# Designing a minibinder for rat S100-A6

The target is protein S100-A6 from Rattus norvegicus: MACPLDQAIGLLVAIFHKYSGKEGDKHTLSKKELKELIQKELTIGAKLQDAEIARLMDDLDRNKDQEVNFQEYVAFLGALALIYNEALK

The starting binder is: SMELERLERAYRELAREKERYLERLRRVGEEGEEGERLKRIIILLALRMILTAMEIRRLEAEQ

Predicted structure:
């Protein structure tokens, strides 16, 4: 049986590929794919408006190519984890 | 270092905006539709500040 942290990491990776594999470049998330991921996989994302997601994508897309690579996705999840950690205090 | 200056200004502006929303939340209260809306906005601003800070640190490491 895999350790819970290994399972969490595996799920994090699987979710990225679930959405990045739908269209275009399979190694990155388009704006549409990122929107779908955020809205369907995160509680906070279910209530975000399109404009709010677009602003978040602008912050994540460091090289301004309208795509979010895996490293940027992990940075986003890291930032979210920090917020969750503050909520547990 | 015009890029760094822009990111630092963006960080400070996000912080000011977040503080304004926090003050509004304290007045309105955390319960109800308005309180829930304000909390989501505050979380988004905090998220954007963290991402901005990470980019600043990355660019500083490249220089």

All structures and shifts in binding here come from computation, not measurement.

## Trial 1: A46E and M54L

Binder residues Ala46 and Met54 sit on helix 2. The starting binder, our first working design, cannot be placed reliably on the target, so its contacts are unknown. Is this pair an upgrade?

Prediction: No, more of a sidegrade. Placement remains uncertain with the added charge and branched leucine, and neither is kept.

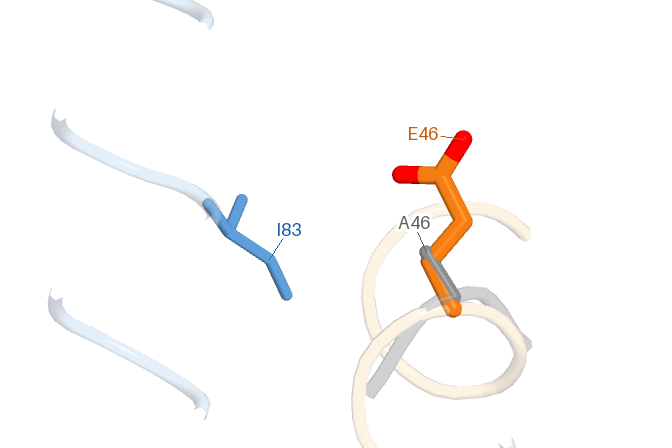
A46E near target Ile83, with the old side chain gray, the new one orange and target residues blue. In every panel, a dashed line is a polar contact in that particular model; the discussion ignores those that don't recur across predictions.

## Trial 2: I50Y

Binder Ile50, on helix 2, has no known partners. Will the target be bound less tightly after I50Y?

Prediction: No, about equally tightly. The aromatic ring does not settle the binder's position, and Ile50 stays.

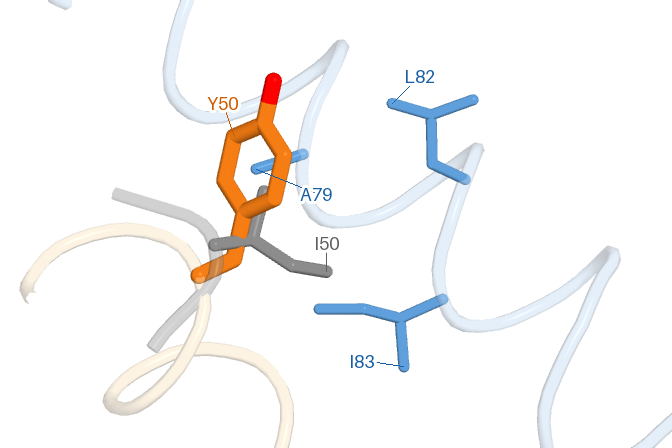
I50Y with target Ala79, Leu82 and Ile83.

## Trial 3: R40E and L47M

These helix 2 changes reverse a charge and replace a branched side chain with a flexible one. Would you call them a gain or a loss?

Prediction: Seemingly neither; a wash. No dependable contacts emerge, and both are set aside.

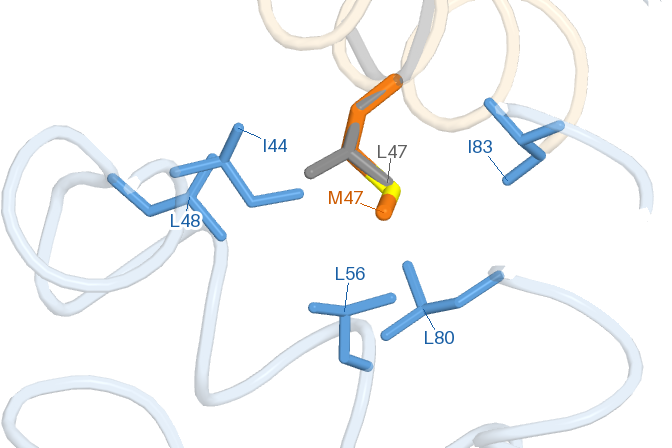
L47M, old binder overlaid on the new pose, with target Leu48, Leu56 and Leu80.

## Trial 4: L51I

Isoleucine moves the branch of this helix 2 side chain closer to the backbone. Does L51I make a weaker binder?

Prediction: No, modelled binding is essentially unchanged. The interface is still unresolved, and Leu51 stays.

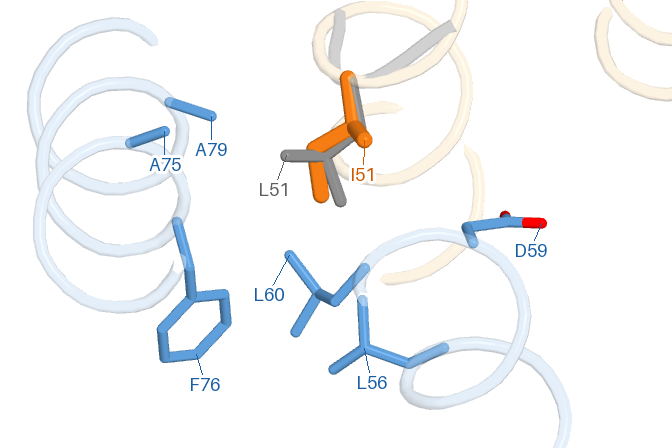
L51I with target Asp59, Leu60 and Ala75.

## Trial 5: R40W and L51Y

With two large aromatics swapped into helix 2, does the binder hold on any differently?

Prediction: Yes, it loses a little hold. Bulk may be unwelcome, but there are no reliable contacts to implicate either change. Both are dropped.

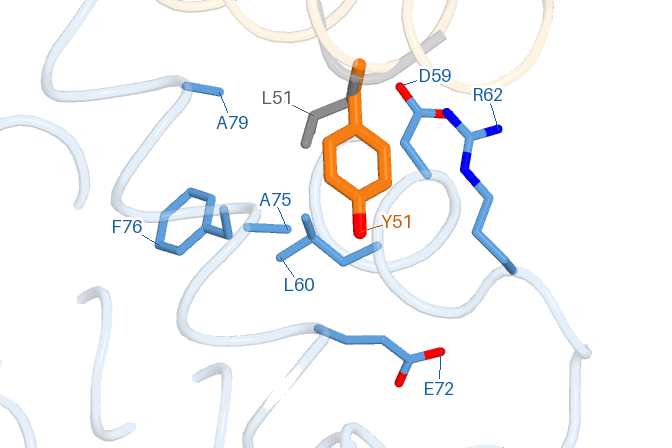
L51Y with target Leu60, Arg62 and Glu72.

## Trial 6: L47A

Binder Leu47, on helix 2, has its side chain cut to a methyl group. Is L47A an upgrade?

Prediction: No, a downgrade. Lost hydrophobic surface is a plausible cause, though the structure is too uncertain to confirm it. Leu47 stays.

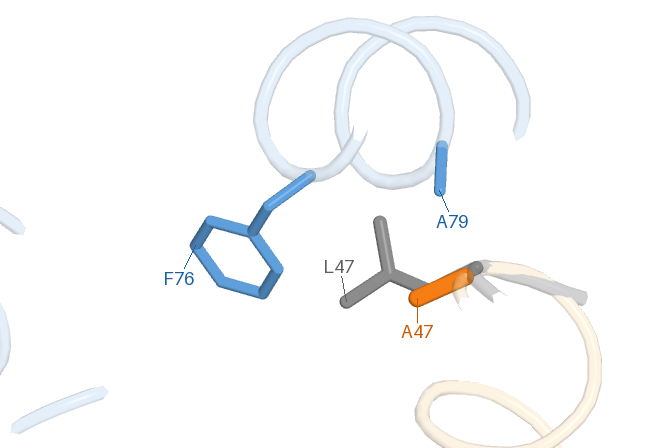
L47A, old binder overlaid on the new pose, with target Phe76 and Ala79.

## Trial 7: M54F

Binder Met54, with no established contacts, gives way to a rigid ring on helix 2. Will the target be bound less tightly?

Prediction: No, about equally tightly. This variant can be placed, with Phe54 against target Ala75, Gly78, Ala79 and Leu82. That packing brings no clear predicted benefit, so the change is not kept.

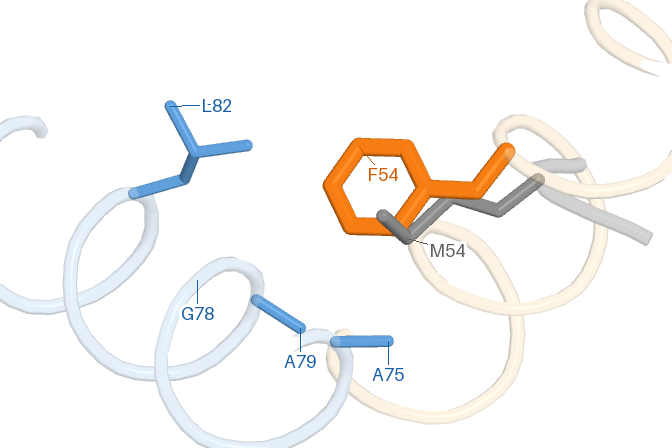
M54F with target Ala75, Gly78, Ala79 and Leu82.

## Trial 8: I43L

Binder Ile43, on helix 2, changes shape while keeping its size. Is that a gain or a loss, in your view?

Prediction: Seemingly a wash. There is no trustworthy interface to interpret, and the starting binder remains the working design.

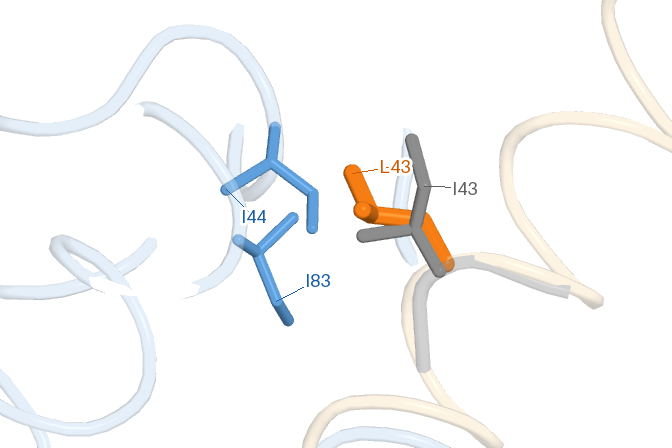
I43L with target Ile44 and Ile83.

## Trial 9: R40A and L47V

Binder Arg40 and Leu47, their partners unknown, both shrink on helix 2. Does this make a weaker binder?

Prediction: No, a far stronger one in the model. Ala40 nestles against target Ile44, Lys47 and Leu48, while Val47 meets target Phe76, Ala79 and Leu80. Alanine may relieve crowding and repulsion beside the lysine, and valine may fit the hydrophobic patch more neatly. Their contributions cannot be separated, and both enter the working design.

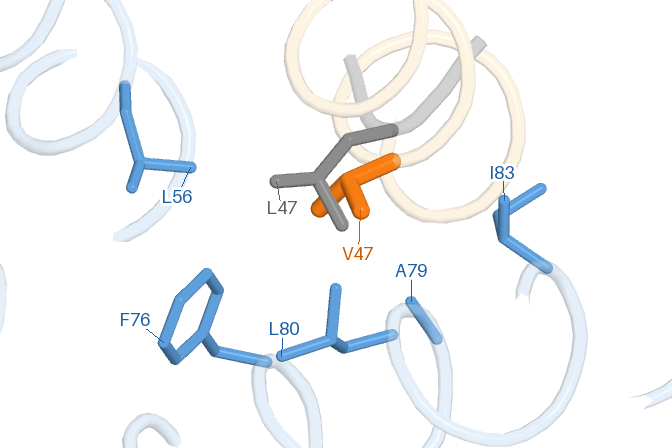
L47V with target Phe76, Ala79 and Leu80.

## Trial 10: I50A

On helix 2, binder Ile50 rests against target Ala79, Leu82 and Ile83. With I50A, does the binder hold on any differently?

Prediction: Not really; much as before. Ala50 only grazes target Ala79, and binder Ile43 loses target Ile83. Binder Met54 now reaches target Ala79, perhaps compensating. Ile50 stays.

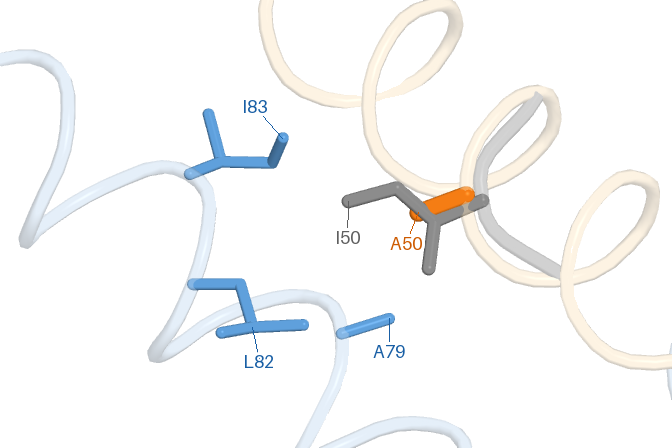
I50A with target Ala79, Leu82 and Ile83.

## Trial 11: E17Y and V47F

Binder Glu17, on helix 1, has no lasting target contact, while Val47 on helix 2 touches target Phe76, Ala79 and Leu80. Is this pair an upgrade?

Prediction: No, a large downgrade. The binder no longer has a reliable placement. Phenylalanine probably overfills valine's space, although Tyr17 could contribute. Neither is kept.

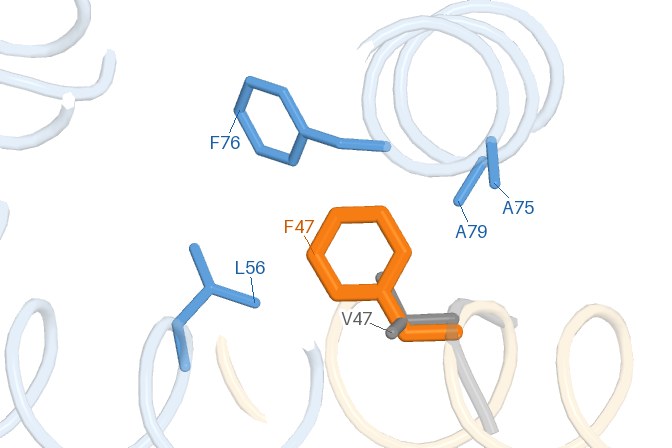
V47F, old binder overlaid on the new pose, with target Leu56, Phe76 and Ala79.

## Trial 12: A40D and V47L

Binder Ala40 touches target Ile44, Lys47 and Leu48. Two turns along helix 2, Val47 touches target Phe76, Ala79 and Leu80. Will the target be bound less tightly after these changes?

Prediction: Yes, far less tightly. Asp40 forms a salt bridge with target Lys47 but loses both hydrophobic partners. Leu47 keeps valine's contacts and adds target Leu56. Among other shifts, binder Arg37 loses its hydrogen bond to the target backbone. A charge beside nonpolar residues, extra bulk, or both may unseat the helix. Both changes are dropped.

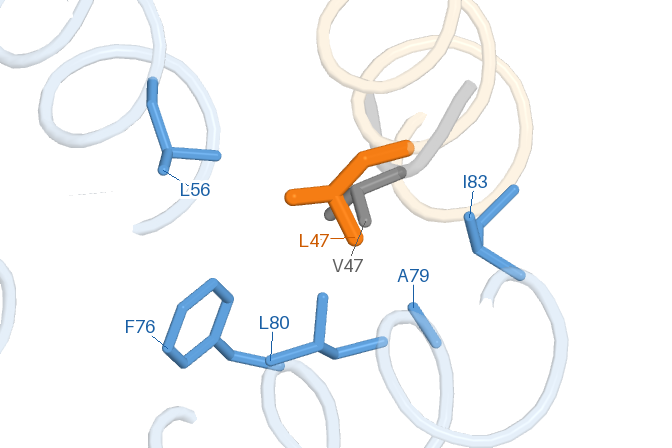
V47L with target Leu56, Phe76, Ala79 and Leu80.

## Trial 13: L51I

In the working design, helix 2 residue Leu51 lies against target Leu60, Ala75 and Ala79. Would you expect a gain or a loss from L51I here?

Prediction: Seemingly neither. Ile51 meets target Asp59 and Leu60, binder Glu55 and Arg58 reach target Arg62, and binder Ile50 loses target Leu82. These trades may cancel out, and Leu51 stays.

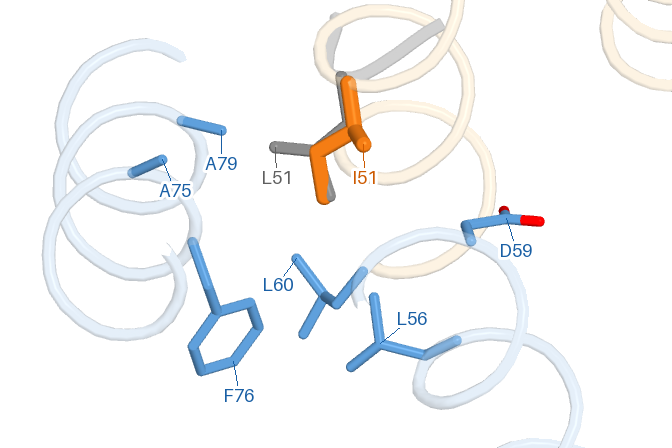
L51I with target Asp59, Leu60, Ala75 and Ala79.

## Trial 14: V47A and R48N

Binder Val47 contacts target Phe76, Ala79 and Leu80. Its helix 2 neighbour Arg48 lies along target Arg55, Leu56 and Asp59, forming a salt bridge with the last. Do these changes make a weaker binder?

Prediction: Yes, far weaker in the model. Ala47 retains only target Phe76. Asn48 hydrogen-bonds to the backbone of target Leu56 and touches Asp59, but the salt bridge is gone. Reduced packing and lost charge pairing could each contribute. Neither change is kept.

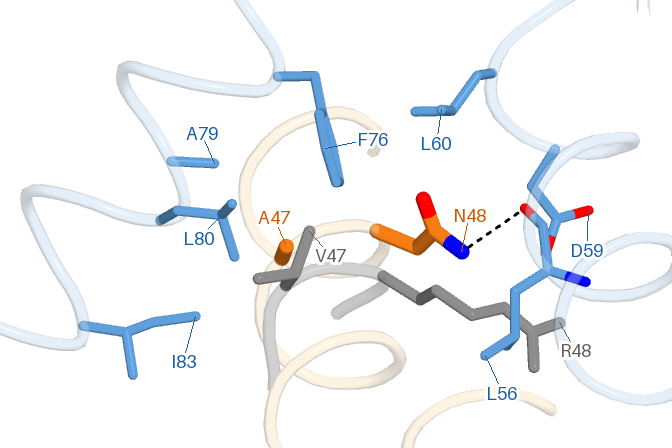
V47A and R48N with target Leu56, Asp59 and Phe76.

## Trial 15: A10H

Binder Ala10, on helix 1, makes no consistent target contact. If we swap in histidine, does the binder hold on any differently?

Prediction: Yes, it holds on better. His10 leans on target Asp59 and hydrogen-bonds to it. The longer polar side chain probably spans a gap that alanine cannot, giving helix 1 a foothold. A10H joins the working design.

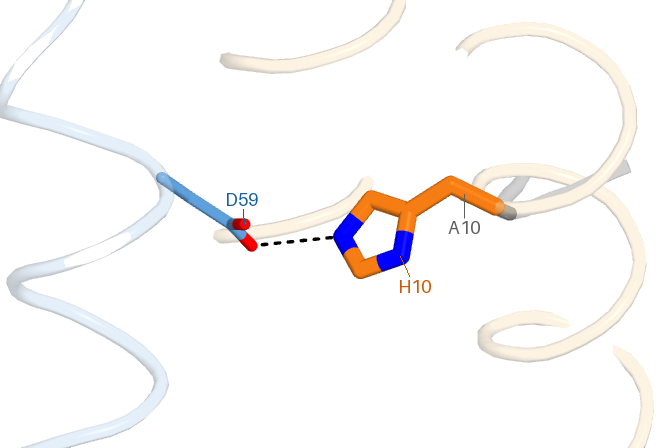
A10H with target Asp59.

## Trial 16: L44I

Binder Leu44, on helix 2, touches target Leu48, Glu52 and Leu56. Is L44I an upgrade?

Prediction: Yes, a slight one. The isoleucine keeps both leucine partners and trades target Glu52 for target Ile44. More uniformly nonpolar surroundings probably suit it, and the change is carried forward.

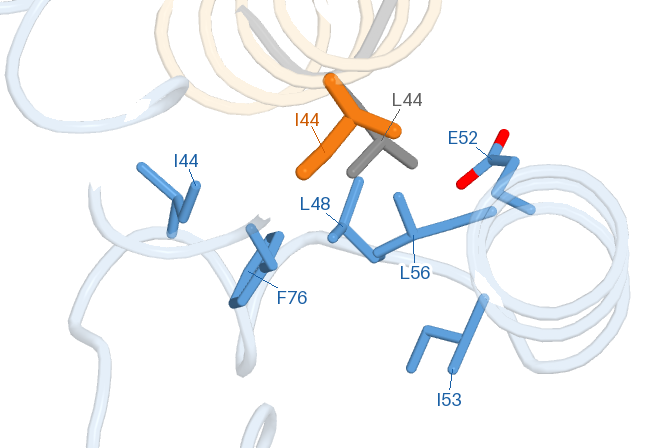
L44I with target Ile44, Leu48, Glu52 and Leu56.

## Trial 17: R37Y

Binder Arg37, on helix 2, hydrogen-bonds to target Gln49 and the backbone of target Lys47, and forms a salt bridge with target Glu52. Will the target be bound less tightly after R37Y?

Prediction: Yes, less tightly. Tyr37 merely brushes target Lys47 and Gln49, and binder Glu36 and Ala40 lose some packing. A neutral, rigid ring apparently cannot replace arginine's polar network. Arg37 stays.

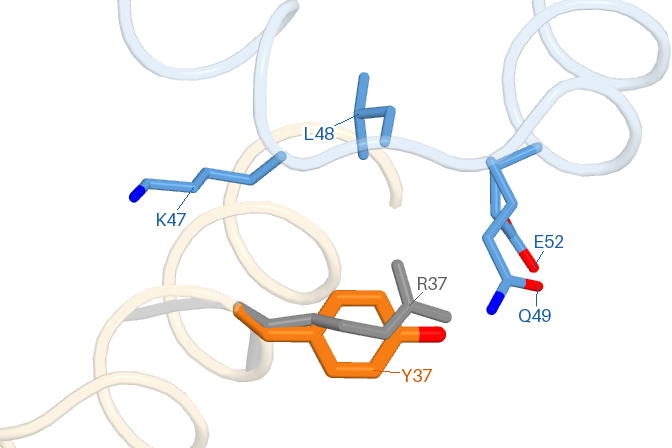
R37Y with target Lys47, Gln49 and Glu52.

## The design with A10H, R40A, L44I and L47V

The best design overall is predicted to bind far better than the start: SMELERLERHYRELAREKERYLERLRRVGEEGEEGERLKAIIIILAVRMILTAMEIRRLEAEQ

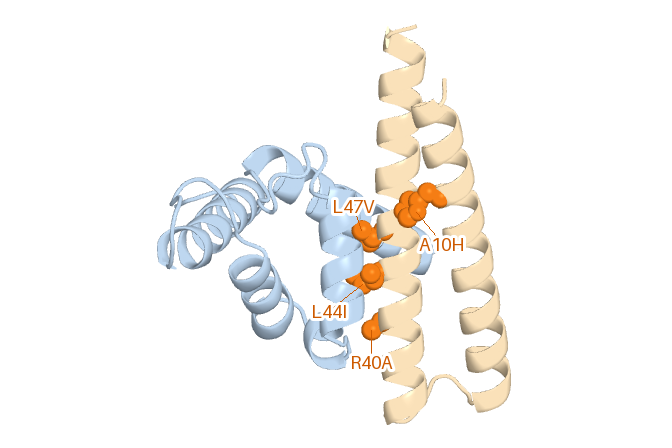
The final complex, target pale blue and binder pale orange, with side chains that differ from the start as orange spheres.

## What S100-A6 wants from a binder

The predictions favor a helix with compact nonpolar side chains at its centre. Binder Ala40 and Ile44 meet target Ile44 and Leu48, while binder Val47 meets target Phe76, Ala79 and Leu80. The evidence for Ala40 and Val47 comes from paired changes. Binder Ile43, Ala46, Ile50 and Leu51 extend this surface, with alanine tolerated at 50 and isoleucine at 51.

Around that core, the predictions favor matched polar partners: binder Arg37 for target Glu52 and the nearby loop, and binder His10 and Arg48 for target Asp59.

They disfavor tyrosine at binder position 37 and alanine at 47. With less certainty, because the changes came in pairs, they also argue against bulky or charged residues at 40, side chains larger than valine at 47, and giving up the positive charge at 48.